The target is S-methyl-5'-thioadenosine phosphorylase.

Target sequence: MTKWTIGIIGGSGLYAIDGLRNAEWRRVETPWGDPSDELLFGTIGDVDLVFLPRHGRGHRISPSELNARANIDALKRSGVTDILAISSIGSLQEELEPGKFVIVDQFIDRTVARASSFFGTGMVAHVSMAEPTCPRLSSLAAAAVTAAGGTAAAGATYIAMEGPQFSSRAESLLYRQWGADVIGMTAMPEAKLAREAEIPYALIGMVTDYDCWRESEAHVEVSEVIKQMHANGEIARKTVAAFVEALPPERAPSPLDTVLDQALITAPEARDPALLAKLDKIMARVLGR

Starting minibinder sequence: MMSPSDFLDEVEREMRAIARTYSAAIERLRRRIERNGGNSKEDEREISALIRILRRAMMSILV

Backbone model:
């Protein structure tokens, strides 16, 4: 049984949470380069929180250029035990209308040329992505959305596209035929790297639109769109607070805390010292540190 | 180090700027379409694309 330290990955609007105390920006250096920004450390009740602004303050960083290895390593070395990620998504399903909060439990990764692993030649490892999210965290996330006054939809497949352009209509229709439910640009390799770092991960997607496969909403009043986006942002902030409030007082072990026990391939004597030095926090537990 | 109140003010400024930019762009486009007597499927798709961008731009700050 341990203490919860929750890493929140998302936009700057999430930091305005009721009950957040002792908020402080800290620079965290990593062997993989710089994270998206400083991390915001704070506390709600007895739970430590570490916020990572995925795109940096001012939304400076394109999805294709996120340093996801530095981001996940920075959360790990900051003591994060679990990640709740929140992002905007497009819907590829009629029933997942704008305003719904979708709990992602599967991924189709269509990103291209992103640095997607901490491991490689010199320390080969294979983690399972068959079940790529944490059911415990996903269940808490769904309940937190409902407690915050939002509408949760569970059991969705997220397709990660490279971007930064939005999908073509042909692509949007193709993704629907593949069985994807929602689409975004940011959850990969984020989810893969969280798994490699032994950090249980859950993703809440805030549905903003129907991508481009559906008939238009050309007649919607802009003032109503703006009001809805603000309301959805408020629900997202309340969801984070409700998620933290619902955590058991002590953190029970997760099966995801030890995934590297079964994943490391390279024999100890063949491991590259330079890569092992970079993996100091990622592999700390298996190396007895 | 920014206080939580300063941080909230910065987020609100960003949101207002996005809202103004895209509201103005959508209104200009609607006025242009009205002047040209058009309301084709292409016109509706163009407006819808701007509304989608507005939604995503606001939510990228908020979540």

All structures and binding outcomes here are computed, not measured.

## I53→E

Where does the binder mutant I53→E stand relative to the starting design?

Prediction: About level. I53 only grazes the target's F166, and glutamate finds no steady partner, so there is probably little to lose. The starting design remains the current lead.

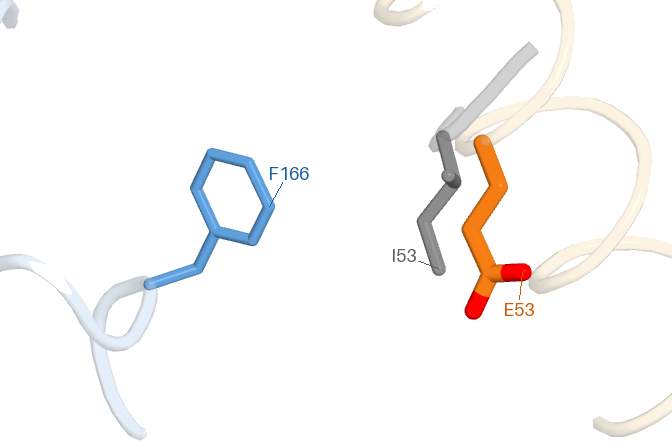
I53→E beside target F166, with the old side chain gray, the new one orange and the target blue. These views use one predicted model apiece and draw its polar contacts as dashes; the discussion ignores those that don't recur across predictions.

## R30→G

Does R30→G weaken binding?

Prediction: Yes, it does. From the binder's first helix, R30 hydrogen-bonds to the backbone of target loop residues A218 and V220. Glycine has no side chain to reach them and may also loosen the helix. Arginine stays.

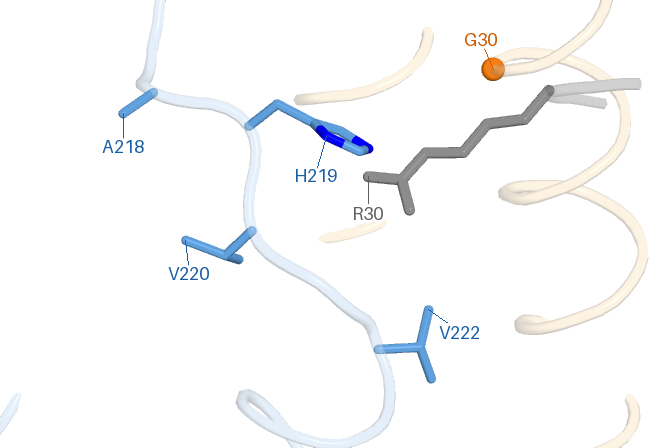
R30→G with target A218, H219, V220 and V222.

## F7→Y, E12→D, R52→S

Does a mutant combining F7→Y, E12→D and R52→S hold the target more tightly?

Prediction: Seemingly yes. In the first helix, Y7 keeps phenylalanine's packing against target Y15 and W25 and adds a hydrogen bond to W25. D12 touches and hydrogen-bonds to target H230, where the longer E12 had no steady contact. In the second helix, S52 keeps arginine's contact with target D209 but gives up D211.

The new hydrogen bonds plausibly help, though no mutation can be credited alone. This mutant becomes the current lead.

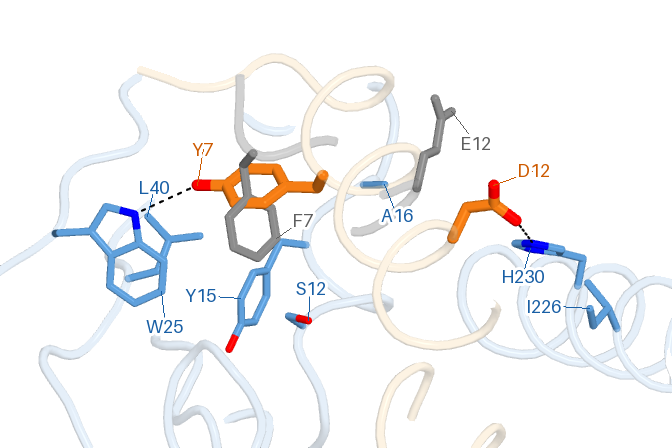
F7→Y and E12→D with target residues including Y15, W25 and H230.

## I53→K

Would I53→K hurt the binder's grip?

Prediction: Yes, it would weaken it. In the current lead, I53 rests against the target's F166, whereas lysine makes no lasting contact. Losing that hydrophobic pairing is a likely cause, and I53 is kept.

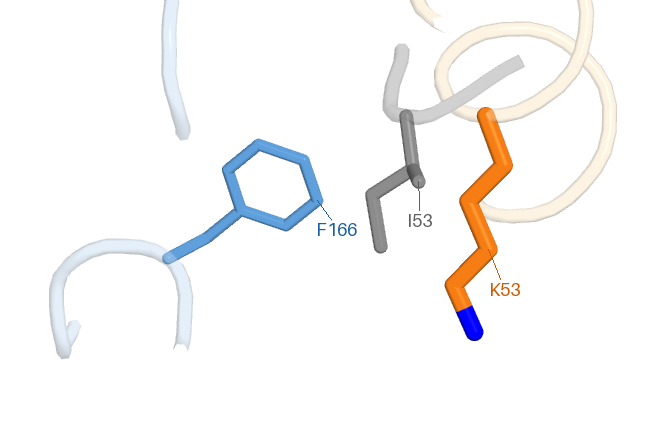
I53→K beside target F166.

## P4→I, E44→K, M59→F

With P4→I, E44→K and M59→F, does binding match, exceed or fall short of the current lead's?

Prediction: It falls short. I4 touches target A16 as proline did, and K44 settles against target A218, which glutamate only brushed. F59 keeps methionine's target neighbours, including M206 and M229, and adds S87. A rigid ring may fit there less well than a flexible chain, but the contacts single out no culprit. None is kept.

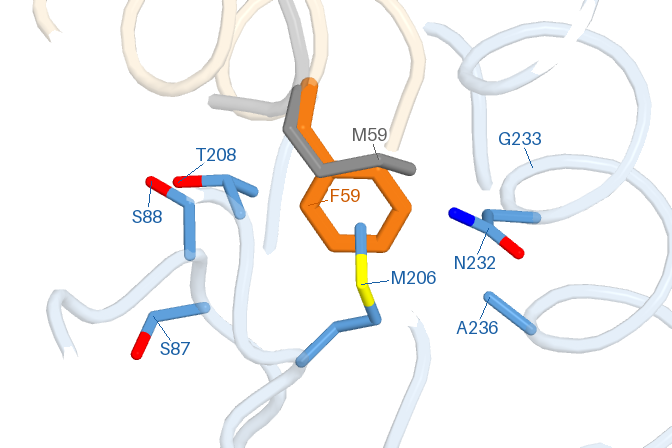
M59→F among target residues including S87, S88, M206 and T208.

## R30→M, S48→K, I61→Y

How does a mutant with R30→M, S48→K and I61→Y compare with the current lead?

Prediction: Far behind. In the lead, R30 and S48 hydrogen-bond to the target loop spanning S216 to V220, while I61 lies against target H59 and makes backbone bonds to S12 and G13. The mutant cannot be placed reliably on the target, so its contacts are unknown. It is set aside.

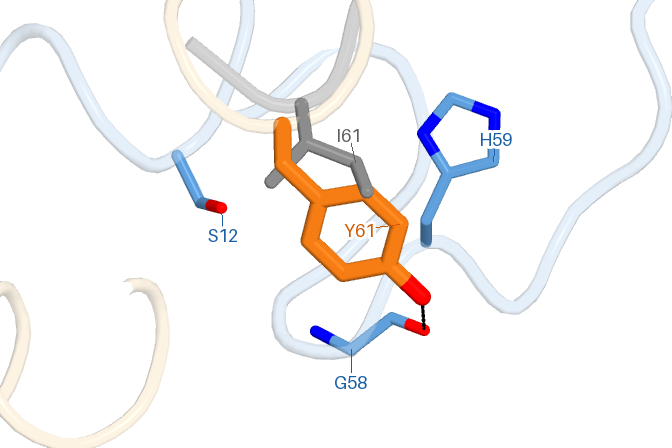
I61→Y with target S12, G58 and H59.

## R56→G

Does R56→G weaken binding?

Prediction: Yes, severely. From the second helix, R56 forms salt bridges with target D209 and D211 and lies against S88, I89 and F166. Glycine merely skims target S88 and T208. This acidic patch appears to need a long, positive side chain, and R56 stays.

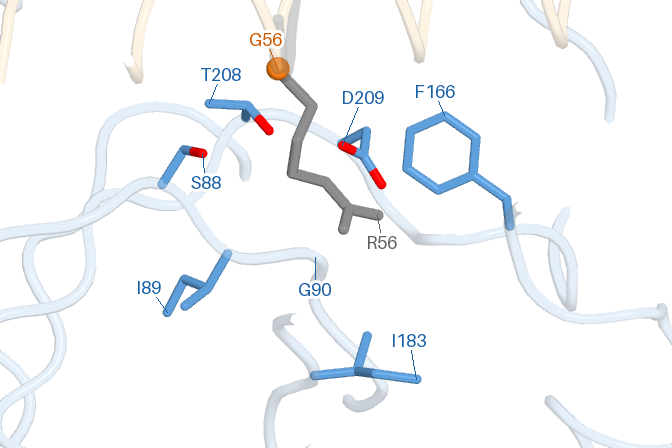
R56→G with target residues including S88, F166 and D209.

## I53→M

Does the I53→M mutant hold on more tightly?

Prediction: Seemingly not; its grip loosens. Methionine is hydrophobic too, yet it loses isoleucine's contact with target F166, suggesting that shape matters as well as greasiness. The lead is unchanged.

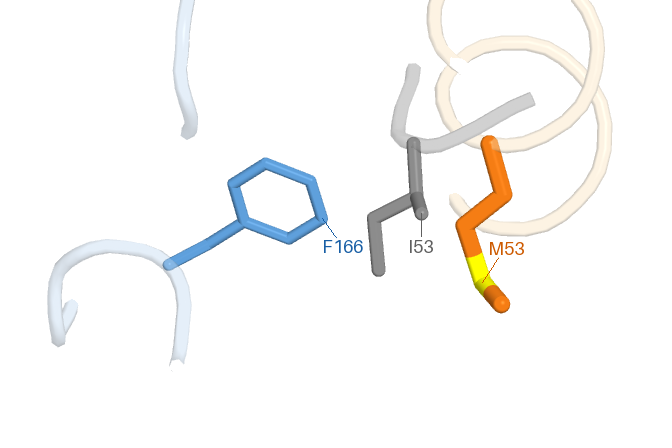
I53→M beside target F166.

## S48→N, I53→F, R55→V

Would S48→N, I53→F and R55→V together hurt the grip?

Prediction: Yes, badly. N48 still hydrogen-bonds to target S216, and F53 still meets target F166. V55 keeps arginine's packing against target T208, V225 and M229 but loses its salt bridge to E217 and hydrogen bond to Q228. With three simultaneous changes, those losses need not be the cause. All three are dropped.

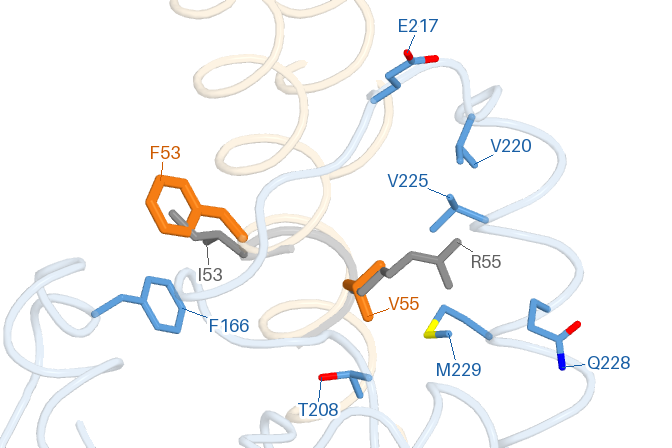
R55→V and I53→F with target residues including F166, E217 and Q228.

## I26→M

Does I26→M match, exceed or fall short of the current lead's binding?

Prediction: It falls far short. Methionine sits against target V222, which isoleucine hardly reaches. Farther along the first helix, Y7 loses its hydrogen bond to target W25, and L8 its contact with target R237. The binder may have shifted, but the local contacts don't explain so large a drop. I26 stays.

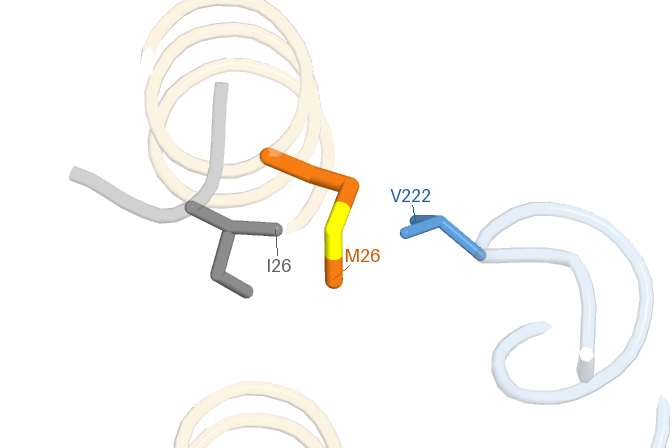
I26→M beside target V222.

## I47→R, I53→V, R56→V

Where do I47→R, I53→V and R56→V leave the binder relative to the current lead?

Prediction: Far behind. R47 trades packing against target A218 for hydrogen bonds to the backbone of A218 and V220, and the smaller V53 scarcely reaches target F166. V56 touches F166 but forfeits both salt bridges. Given the R56→G result, that loss is the likeliest cause. None carries forward.

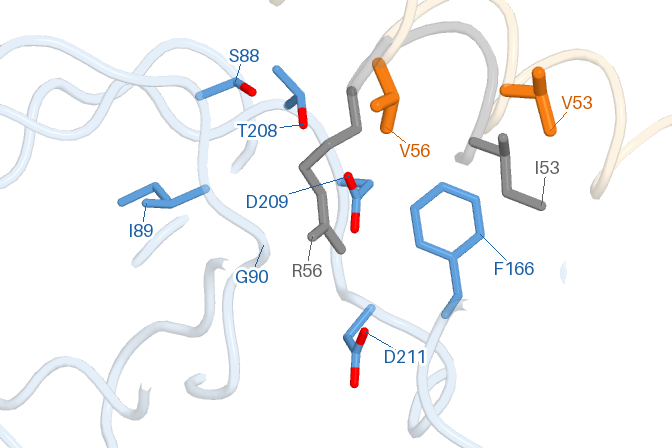
R56→V and I53→V with target residues including F166, D209 and D211.

## R56→P

Is binding weaker with R56→P?

Prediction: Yes, much weaker. Of arginine's target contacts, proline keeps only F166. Like glycine and valine, it offers the target's aspartates no charge, and it may also distort the helix. R56 remains.

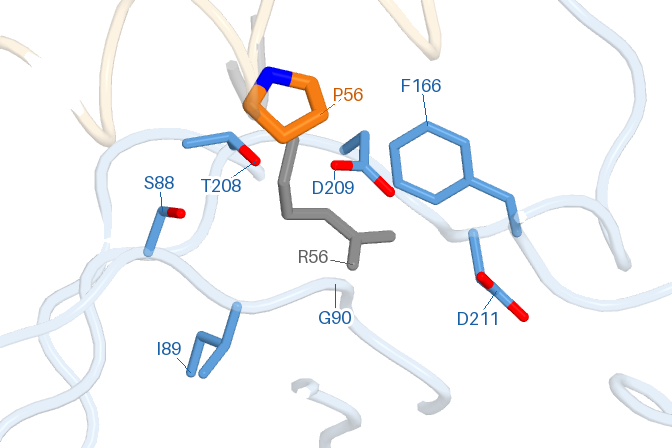
R56→P with target residues including F166, D209 and D211.

## R55→K

Does the R55→K mutant grip the target more tightly?

Prediction: Seemingly yes. Lysine keeps the second helix's packing against target T208, V225 and M229, while losing the salt bridge to E217 and the hydrogen bond to Q228. The contacts don't account for the gain, though a slimmer side chain may sit more easily on this partly hydrophobic surface. This mutant becomes the current lead.

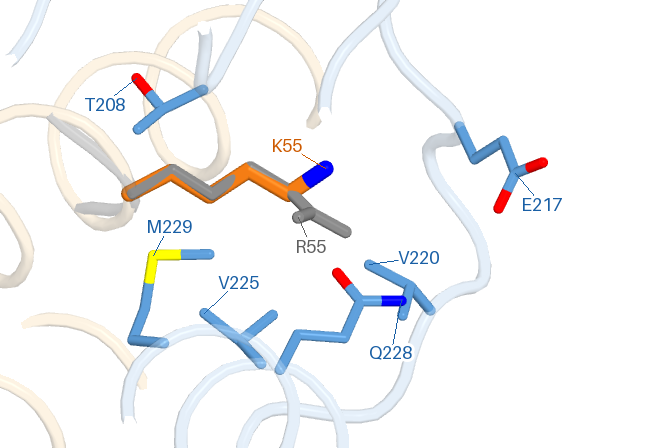
R55→K with target residues including T208, E217, V225 and M229.

## Y7→F, A19→V, E44→L

Would combining Y7→F, A19→V and E44→L hurt binding?

Prediction: Yes, it would. F7 stays against target Y15 but leaves W25 for A16, A23 and L40. V19 touches target I226 as alanine did, and L44 firms up a faint contact with target A218. Losing tyrosine's hydrogen bond may matter, but it isn't tested alone, and binder D12 also lets go of target H230. The lead stands.

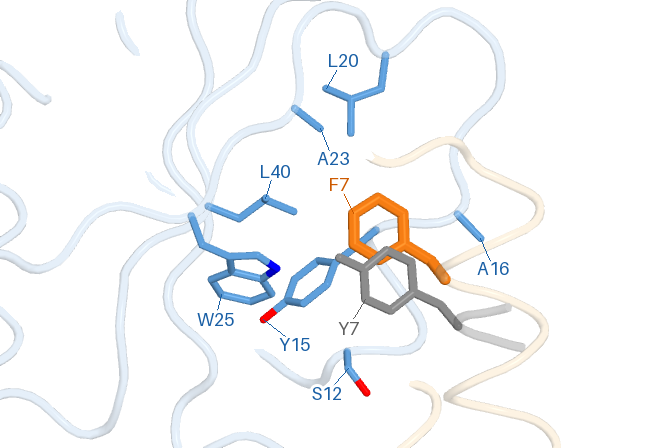
Y7→F with target residues including Y15, A23, W25 and L40.

## S23→Q

Does S23→Q retain, exceed or fall short of the current lead's binding?

Prediction: It roughly retains it. The longer glutamine reaches from the first helix to target V222, which serine only brushes, but the added contact brings no clear benefit. S23 stays.

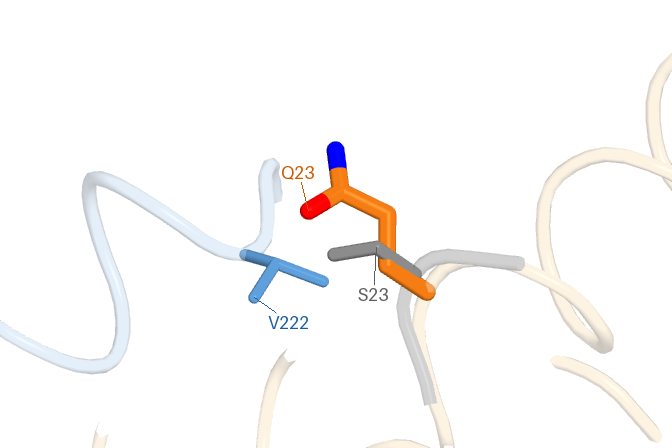
S23→Q beside target V222.

## What the predictions favor

The best design carries F7→Y, E12→D, R52→S and R55→K. It is predicted to bind far better than the start, with a confidently modelled interface.

Final sequence: MMSPSDYLDEVDREMRAIARTYSAAIERLRRRIERNGGNSKEDEREISALISILKRAMMSILV

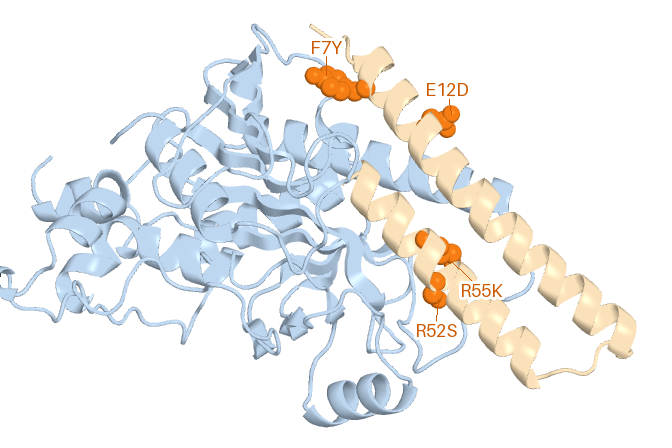
The final complex, with the target pale blue, the binder pale orange and the changed side chains as orange spheres.

The predictions most clearly favor arginine at binder position 56, paired with target D209 and D211. They also favor R30 reaching the target's loop backbone, isoleucine at 53 against target F166, and lysine over arginine at 55. Nearby, the binder's L54, M58 and M59 supply hydrophobic packing around target V225, I226 and M229. The binder's Y7, D12 and S52 are favored as a set, offering hydrogen bonds to target W25, H230 and S216.

The modelled results argue against glycine, valine or proline at binder position 56, glycine at 30, methionine at 26, and lysine or methionine at 53. They also caution against chasing contacts: I26→M gains one and fares far worse, while R55→K gives up a salt bridge and comes out ahead.